Designing an antibody Fv against ParB

The target is the bacterial chromosome partitioning protein ParB: MLALRPTQFAIGMREVDRKTAKFRALGRKKLKAYLRRHPLPVVVGPGGVEHVVDGHHHLRACWEAGHRRVFIDVKADYSRLSSADFWVAMRKSSWTHLYDEFGGGPHRPQRLPEDIRGAADDAYRSLAWAVRRAGGFKKSAMLYAEFKWADFFRENLLIGHGVEAFDRAVKEGLRLCRSRESRRLPGAER

The starting Fv, with each chain numbered sequentially, is: VH: QVQLEQSGAEVKKPGSSVKVSCKASGPSISRKIISWVRQAPGQGLEWMGRIATLFGTANYAQKFQGRVTFTADKSTATSYMELRSLKSEDTAVYYCARRNRSEGHHGLGVWGLGTTVTVSS VL: DIVMTQSPLSLPVIPGEPASISCRSSQSLVNFNGNNFLDWYLQKPGQSPQLLIYLASNRASGVPDRFSGSGSGTDFTLTISRVEAEDVGVYYCLQYLEHPPRTFGGGTKLEIK

Structure prediction before any mutation:
């Protein structure tokens, strides 16, 4: 069981699956070196509880690959704050994303999963990742940039069922990336 | 509190067509996927299809394929349902509906008041 | 198409008593996340339909807590713990796992005795 607490409800499990395959292919020594070069940013909260504020897909993929340890980079120590003041500070710093796997919210932070295994799959978050990889928009340093794209796709297309439905959604997502309505989204190229 | 405003009641002859409008009003930006549902007198609800309005991508229930066309005008925030080759059994109330974006699901939380279409000779 | 079957067709109820409405689908409505893609709608006399329950068990905004949804897979139940006069109307289930088409159940008319 990982002791790191998530600060978001949802992840893109297709991105996790690709990272999991990558981590399994590296072997133990190379994976440990990779993880050391990519520490997870963490904020220490009330009771000394460590919260992951970025890299939730990375953390989940480590778990799925059977690796139980990660390297962390402590960004802030709020251990002396009350729970209420802690979450005010976290929202102020944009170190939480309180929207569920259907894009609904914001939810109370007390409903966040206790560990990364509880983060649910948002198919539109997977779509945003896949569309970016296909060249639809550039990777952005803005926090939660791909969730902004996920919300845009959620409002403009439906991901269907069946083996080909996701690939059709990627094609539609690429068309949406060329729209005027996407120009203000992070990493937009038009 | 986004409202969906539908066009008024229509009386049509068999063999003609009807075009019902659905305009989003208020401060909403979530009107980009519109579903169409009808209800014949004394009958249940029947899903007709939906349109994603940005590029006009529509999907229709098989029963209506070939007879119905959904269109949209983004500049006026208005979606349209056109049903052709009208028959007496097309007499119904026609609703537009969409999801309530604040609830984080694809359930139809926002409905128009309905447009009564009567097909009679 | 996924066929949705509701029972009963008509449900007369004494105010203050519970009511249950059943909906069955011809195939499972569960996706890989374990969510059941089934909604419940109420159409009161002379009104547009309104969403009551989404994803089988979640109340829509403003829906009283006497309404609850349960079930999974192919069998679903809407329960009203204590029926009030304002609850009269026709209740519909809707599947939205497949598209197109999304399909409604045939409806259950709730009436006061």
């Amino acid at each position: 069981m990982l002791a790191l607490r998530p600060t978001q409800f949802a992840i893109g499990m297709r991105e996790v699956d690709r990272k999991t395959a990558k981590f399994r292919a590296l072997g133990r020594k190379k994976l440990k070196a990779y993880l050391r070069r990519h520490p997870l940013p963490v904020v220490v909260g009330p009771g000394g509880v460590e919260h992951v504020v970025d890299g939730h897909h990375h953390l989940r993929a480590c778990w799925e690959a059977g690796h139980r340890r990660v390297f962390i980079d402590v960004k802030a120590d709020y251990s002396r704050l009350s729970s209420a003041d802690f979450w005010v500070a976290m929202r102020k710093s944009s170190w939480t994303h309180l929207y569920d796997e259907f894009g609904g919210g914001p939810h109370r932070p007390q409903r966040l999963p206790e560990d990364i295994r509880g983060a649910a799959d948002d198919a539109y978050r997977s779509l945003a990742w896949a569309v970016r990889r296909a060249g639809g928009f550039k990777k952005s340093a803005m926090l939660y940039a791909e969730f902004k794209w996920a919300d845009f796709f959620r409002e403009n297309l439906l991901i269907g069922h069946g083996v080909e439905a996701f690939d059709r959604a990627v094609k539609e997502g690429l068309r949406l990336c060329r729209s005027r309505e996407s120009r203000r989204l992070p990493g937009a190229e038009r | 509190q986004v409202q969906l405003e539908q066009s008024g009641a229509e009386v049509k002859k068999p063999g003609s067509s009807v075009k019902v409008s659905c305009k989003a009003s208020g401060p909403s930006i979530s009107r980009k996927i519109i579903s169409w549902v009808r209800q014949a007198p004394g009958q249940g609800l029947e899903w007709m299809g939906r349109i994603a309005t940005l590029f006009g991508t529509a999907n229709y229930a098989q029963k209506f394929q070939g007879r119905v066309t959904f269109t949209a005008d983004k500049s006026t925030a208005t979606s349209y349902m056109e049903l052709r080759s009208l028959k007496s059994e097309d007499t119904a109330v026609y609703y537009c509906a969409r999801r309530n974006r604040s609830e984080g699901h694809h359930g139809l939380g926002v409905w128009g008041l309905g447009t009564t279409v009567t097909v009679s000779s | 198409d996924i066929v949705m079957t509701q029972s009963p067709l008509s449900l007369p109820v004494i105010p203050g008593e519970p009511a249950s409405i059943s909906c069955r689908s011809s195939q499972s409505l569960v996706n890989f996340n374990g969510n059941n893609f089934l909604d419940w709608y109420l159409q009161k006399p002379g009104q547009s339909p309104q969403l009551l329950i989404y994803l089988a068990s979640n109340r829509a905004s403003g829906v009283p807590d006497r309404f609850s949804g349960s079930g999974s897979g192919t069998d679903f139940t809407l329960t009203i713990s204590r029926v009030e006069a304002e609850d009269v109307g026709v209740y519909y289930c809707l599947q939205y796992l497949e598209h197109p088409p999304r399909t409604f159940g045939g409806g259950t008319k709730l009436e006061i005795k």

All structures and binding effects here are computed predictions, and experiments might show something different.

The first design, containing VH arginine 99 to tyrosine, is predicted to bind more loosely than the starting Fv, which remains our baseline. In CDR-H3, VH Arg99 forms a salt bridge with target Glu155, although it also lies near the like charge of target Arg154. With tyrosine there, the model finds no reliable placement for the antibody. We can infer that the salt bridge is worth more than the nearby repulsion costs.

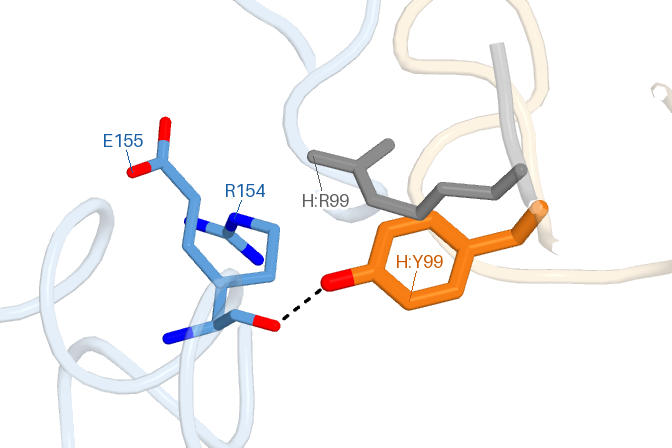
VH arginine 99 to tyrosine is shown beside target Arg154 and Glu155, with the old side chain gray, the new one orange and target residues blue. Throughout, dashed lines are the polar contacts of just the one model drawn; some don't hold up in repeat predictions, and the text doesn't count them.

Next to the baseline, the design combining VH phenylalanine 55 to histidine, VL asparagine 31 to serine, VL phenylalanine 32 to tyrosine and VL asparagine 33 to threonine is predicted to bind worse. Originally, VH Phe55 in CDR-H2 rests against target Arg175 and Leu176. In CDR-L1, VL Phe32 and Asn33 meet target Asp121, while VL Asn31 has no lasting contact. The mutant cannot be placed reliably, so we cannot tell which change does the harm.

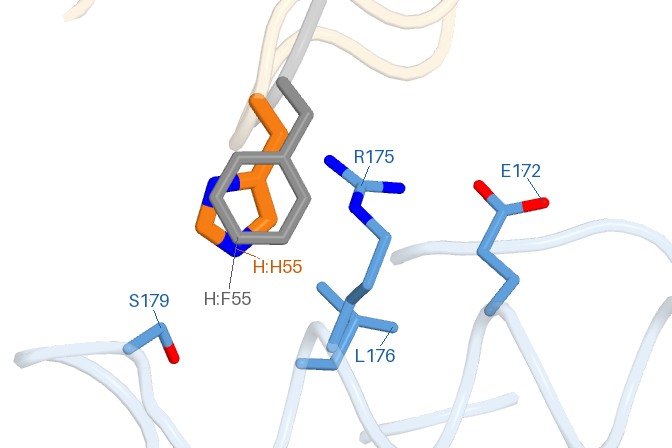
VH phenylalanine 55 to histidine is shown with target Glu172, Arg175 and Leu176.

Per the model, VH phenylalanine 55 to leucine probably boosts affinity for the target. Leucine keeps the contacts with target Arg175 and Leu176, adds Glu172 and makes a backbone hydrogen bond to Arg175. Its neighbor, VH Leu54, now reaches target Phe152 and Asn156. The smaller side chain may let CDR-H2 settle closer to these helical residues. This design becomes the baseline.

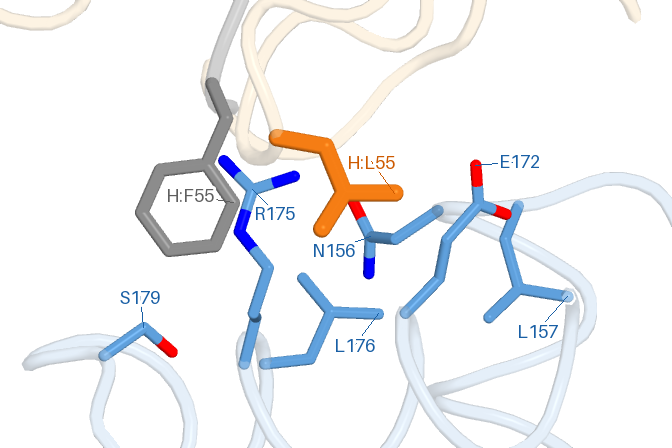
VH phenylalanine 55 to leucine is shown among target Asn156, Glu172, Arg175 and Leu176.

Pairing VH serine 30 to glycine with VL phenylalanine 32 to serine greatly improves predicted binding. VH position 30, in CDR-H1, has no stable target contact either way, and VL Ser32 only grazes target Asp121, where the ring used to rest. Elsewhere, VL Phe37 gains target Phe102, while VH Ile33 loses target Asn156 and Leu158. These contacts do not explain so large a gain. Both mutations are carried forward.

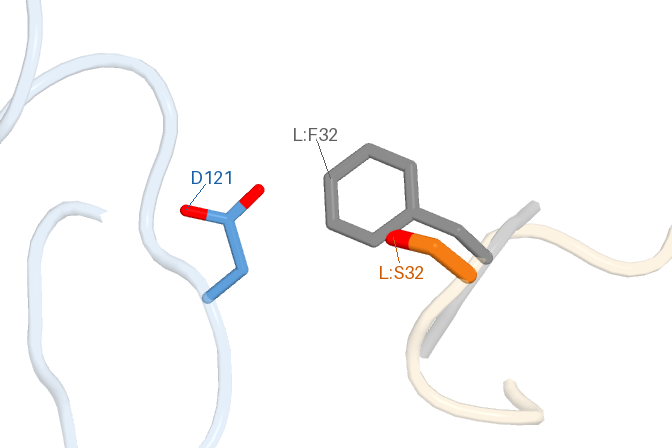
VL phenylalanine 32 to serine is shown beside target Asp121.

Judged against this baseline, the design with VL leucine 97 to tyrosine has a predicted hold that is neither firmer nor looser. The CDR-L3 leucine only brushes target His161, whereas tyrosine makes a backbone hydrogen bond to it, and VH His106 picks up target Phe102. A new hydrogen bond may do little more than replace one made with water. The baseline stays.

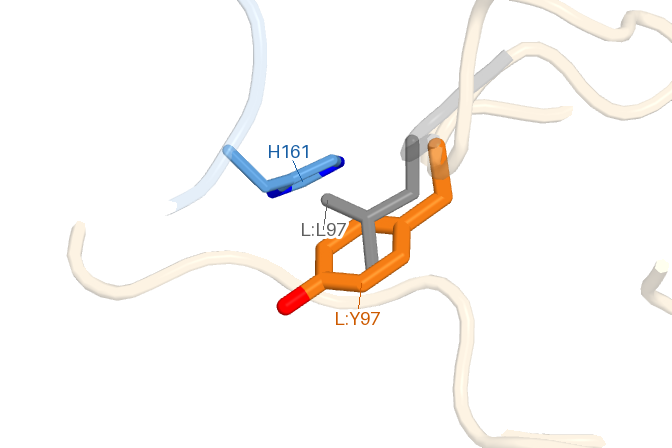
VL leucine 97 to tyrosine is shown beside target His161.

Carrying VH arginine 31 to serine, VH histidine 106 to tyrosine, VL leucine 97 to tyrosine and VL proline 100 to aspartate, the binder is predicted to bind better than the baseline. Where histidine hardly reached the target, VH Tyr106 in CDR-H3 lies against target Phe102, Tyr124 and Arg154 and hydrogen bonds to Arg154. VH Ser31 and Lys32 gain backbone hydrogen bonds with target Glu155, and VH Ile33 recovers its lost contacts. VL Tyr97 again bonds to target His161, while VL Asp100 has no steady partner. Tyrosine plausibly suits the aromatic and polar patch around VH position 106, but the credit belongs to the set. All four mutations enter the baseline.

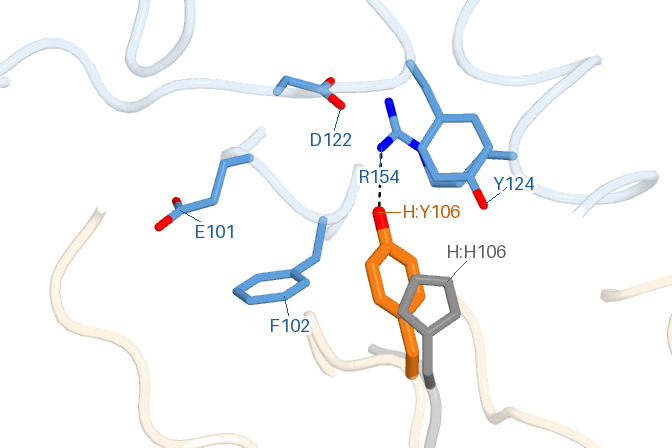
VH histidine 106 to tyrosine is shown with target Phe102, Tyr124 and Arg154.

The sequence containing VH serine 31 to arginine and VH isoleucine 33 to asparagine is predicted to bind far more loosely. In CDR-H1, VH Ile33 covers target Asn156, Leu157 and Leu158, but polar asparagine only skims the surface. VH Arg31 turns to target Glu181, and the loop's backbone bonds to target Glu155 vanish. A new salt bridge from VH Lys32 to that glutamate apparently cannot compensate.

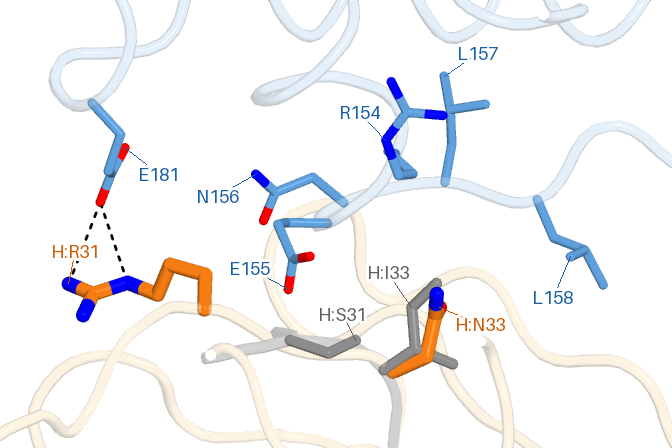
VH isoleucine 33 to asparagine and VH serine 31 to arginine are shown with target Glu155, Leu157, Leu158 and Glu181.

Next to the baseline, the design with VH leucine 55 to tyrosine and VH arginine 99 to tyrosine binds worse in the model. VH Tyr55 touches target Arg175, Leu176 and Ser179 but gives up Glu172 and the bond to Arg175. VH Tyr99 bonds to the backbone of target Arg154, losing the Glu155 salt bridge and a bond to the Phe102 backbone. This agrees with the first design, though either mutation could contribute here.

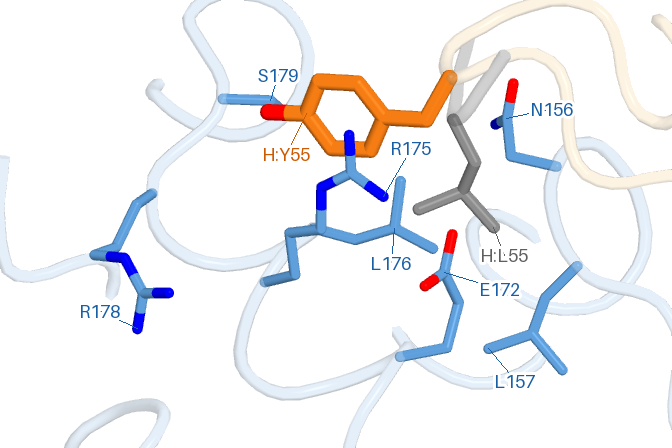
VH leucine 55 to tyrosine is shown with target Glu172, Arg175, Leu176 and Ser179.

Per the model, VH alanine 52 to valine together with VL asparagine 33 to glycine probably lowers affinity sharply. At VH position 52 in CDR-H2, either residue just grazes target Asn156. VL Asn33, however, sits against target Ala120 and Asp121 and hydrogen bonds to the latter's backbone, and glycine keeps none of this. VH Ser31 and Tyr106 also lose their hydrogen bonds, suggesting a wider disturbance.

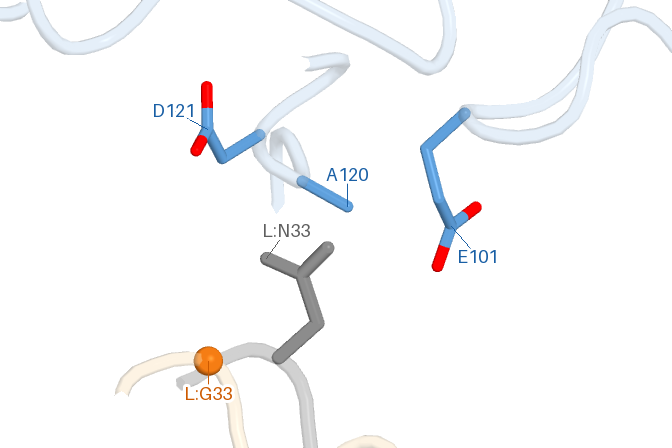
VL asparagine 33 to glycine is shown with target Glu101, Ala120 and Asp121.

Combining VH tyrosine 106 to threonine, VL asparagine 33 to tyrosine, VL phenylalanine 37 to glutamine and VL leucine 55 to isoleucine severely impairs predicted binding. VH Thr106 and VL Gln37 make no stable contact, so target Phe102 loses both aromatic partners, although VL Ile55 in CDR-L2 still meets it. VL Tyr33 moves to target Ala123, abandoning the Asp121 bond. Lost ring packing is a likely part of the cost.

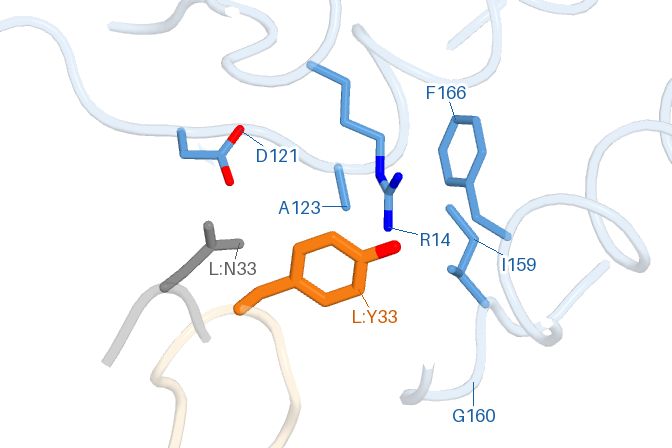
VL asparagine 33 to tyrosine is shown near target Asp121 and Ala123, with the old binder laid onto the new pose.

Judged against the baseline, the design with VH isoleucine 33 to phenylalanine and VH leucine 55 to phenylalanine has about the same predicted hold. VH Phe33 keeps isoleucine's partners and adds target Glu155. VH Phe55 retains target Leu176 but shifts toward Phe152, Asn156, Ser179 and Glu181. The backbone bonds to target Glu155 and Arg175 disappear, so new packing may offset lost bonding. Neither mutation is kept.

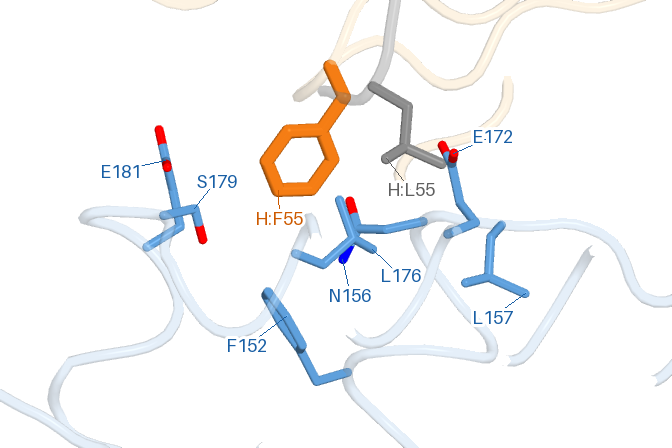
VH leucine 55 to phenylalanine is shown with target Phe152, Asn156, Leu176 and Glu181.

Carrying VH isoleucine 33 to leucine, VL asparagine 33 to aspartate, VL phenylalanine 37 to tyrosine and VL glutamate 98 to arginine, the binder is expected to bind far worse than the baseline. VH Leu33 loses target Leu158, and VL Asp33 disengages, perhaps repelled by target Asp121. VL Tyr37 leaves target Phe102 for His161, which VL position 98 only brushes before and after. The VH Arg99 salt bridge also breaks.

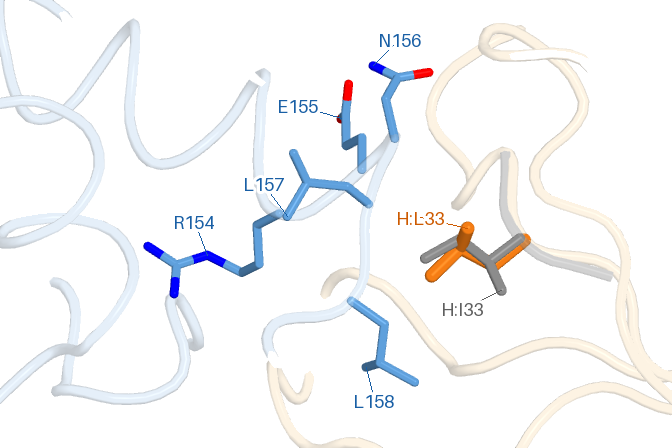
VH isoleucine 33 to leucine is shown with target Asn156, Leu157 and Leu158.

The sequence containing VH isoleucine 33 to valine, VH glycine 104 to serine, VH tyrosine 106 to phenylalanine and VL tyrosine 97 to asparagine is predicted to bind much more loosely. The shorter VH Val33 retains only target Leu157. VH Phe106 preserves the ring contacts but, lacking a hydroxyl, makes no hydrogen bond to target Arg154. VL Asn97 releases target His161, and the VH Arg99 salt bridge is lost. Together these losses seem to outweigh a new bond from VH Ser104 to target Asp100.

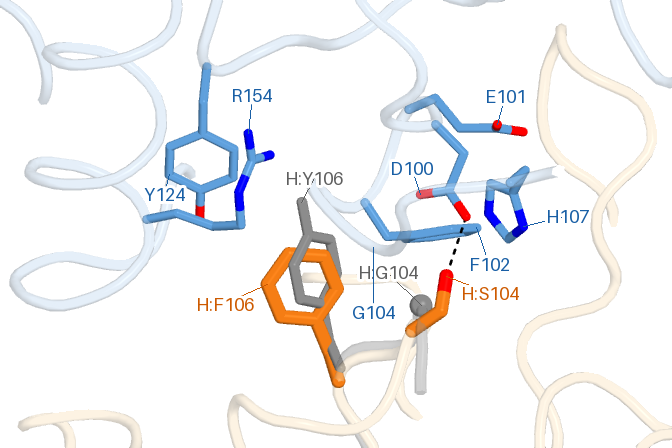
VH tyrosine 106 to phenylalanine and VH glycine 104 to serine are shown with target Asp100, Phe102, Tyr124 and Arg154.

Next to the baseline, the design with VL asparagine 33 to arginine is predicted to bind worse. Arginine might seem a natural partner for target Asp121, but it loses the Ala120 and Asp121 contacts and ends up near the like charge of target Arg60. Because this mutation stands alone, it is our clearest evidence that the site prefers the short, neutral amide.

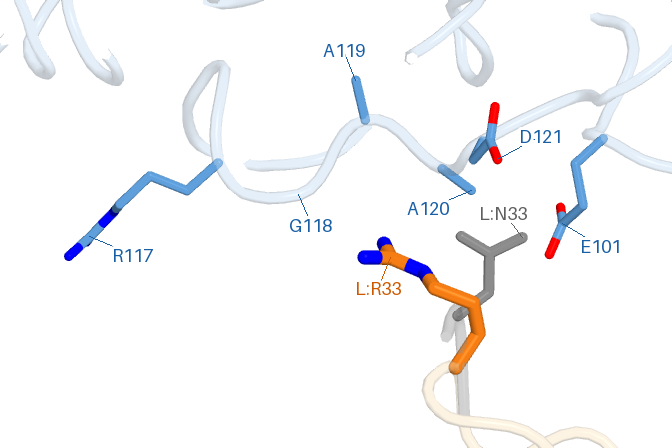
VL asparagine 33 to arginine is shown with target Arg117, Ala120 and Asp121.

The best design overall is therefore the sixth, predicted to bind far better than the start: VH: QVQLEQSGAEVKKPGSSVKVSCKASGPSIGSKIISWVRQAPGQGLEWMGRIATLLGTANYAQKFQGRVTFTADKSTATSYMELRSLKSEDTAVYYCARRNRSEGHYGLGVWGLGTTVTVSS VL: DIVMTQSPLSLPVIPGEPASISCRSSQSLVNSNGNNFLDWYLQKPGQSPQLLIYLASNRASGVPDRFSGSGSGTDFTLTISRVEAEDVGVYYCLQYYEHDPRTFGGGTKLEIK

It carries VH Gly30, Ser31, Leu55 and Tyr106, with VL Ser32, Tyr97 and Asp100.

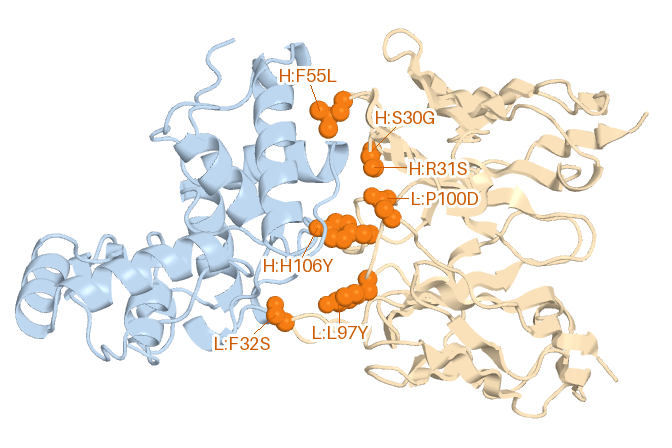
The final complex is shown with the target pale blue, the binder pale orange and side chains that differ from the start as orange spheres.

For this target, the predictions favor an interface centered on VH. They favor a positive VH Arg99 opposite target Glu155, with CDR-H1 backbone bonds to the same residue, and a hydroxyl-bearing ring at VH position 106 against target Phe102, Tyr124 and Arg154. VH position 33 appears to need a hydrophobic side chain that spans target Asn156 to Leu158. Leucines at VH positions 54 and 55 suit the helical surface around target Leu176, although phenylalanines at VH 33 and 55 together are tolerated.

On VL, the predictions favor Asn33 for the backbone of target Asp121, and the nonpolar Phe37 and Leu55 around target Phe102. Small residues at VL 32 and VH 30 are favored as a pair. They argue against replacing VL Asn33 or removing the charge of VH Arg99 and, less directly, against shrinking VH Ile33 or stripping the rings from around target Phe102.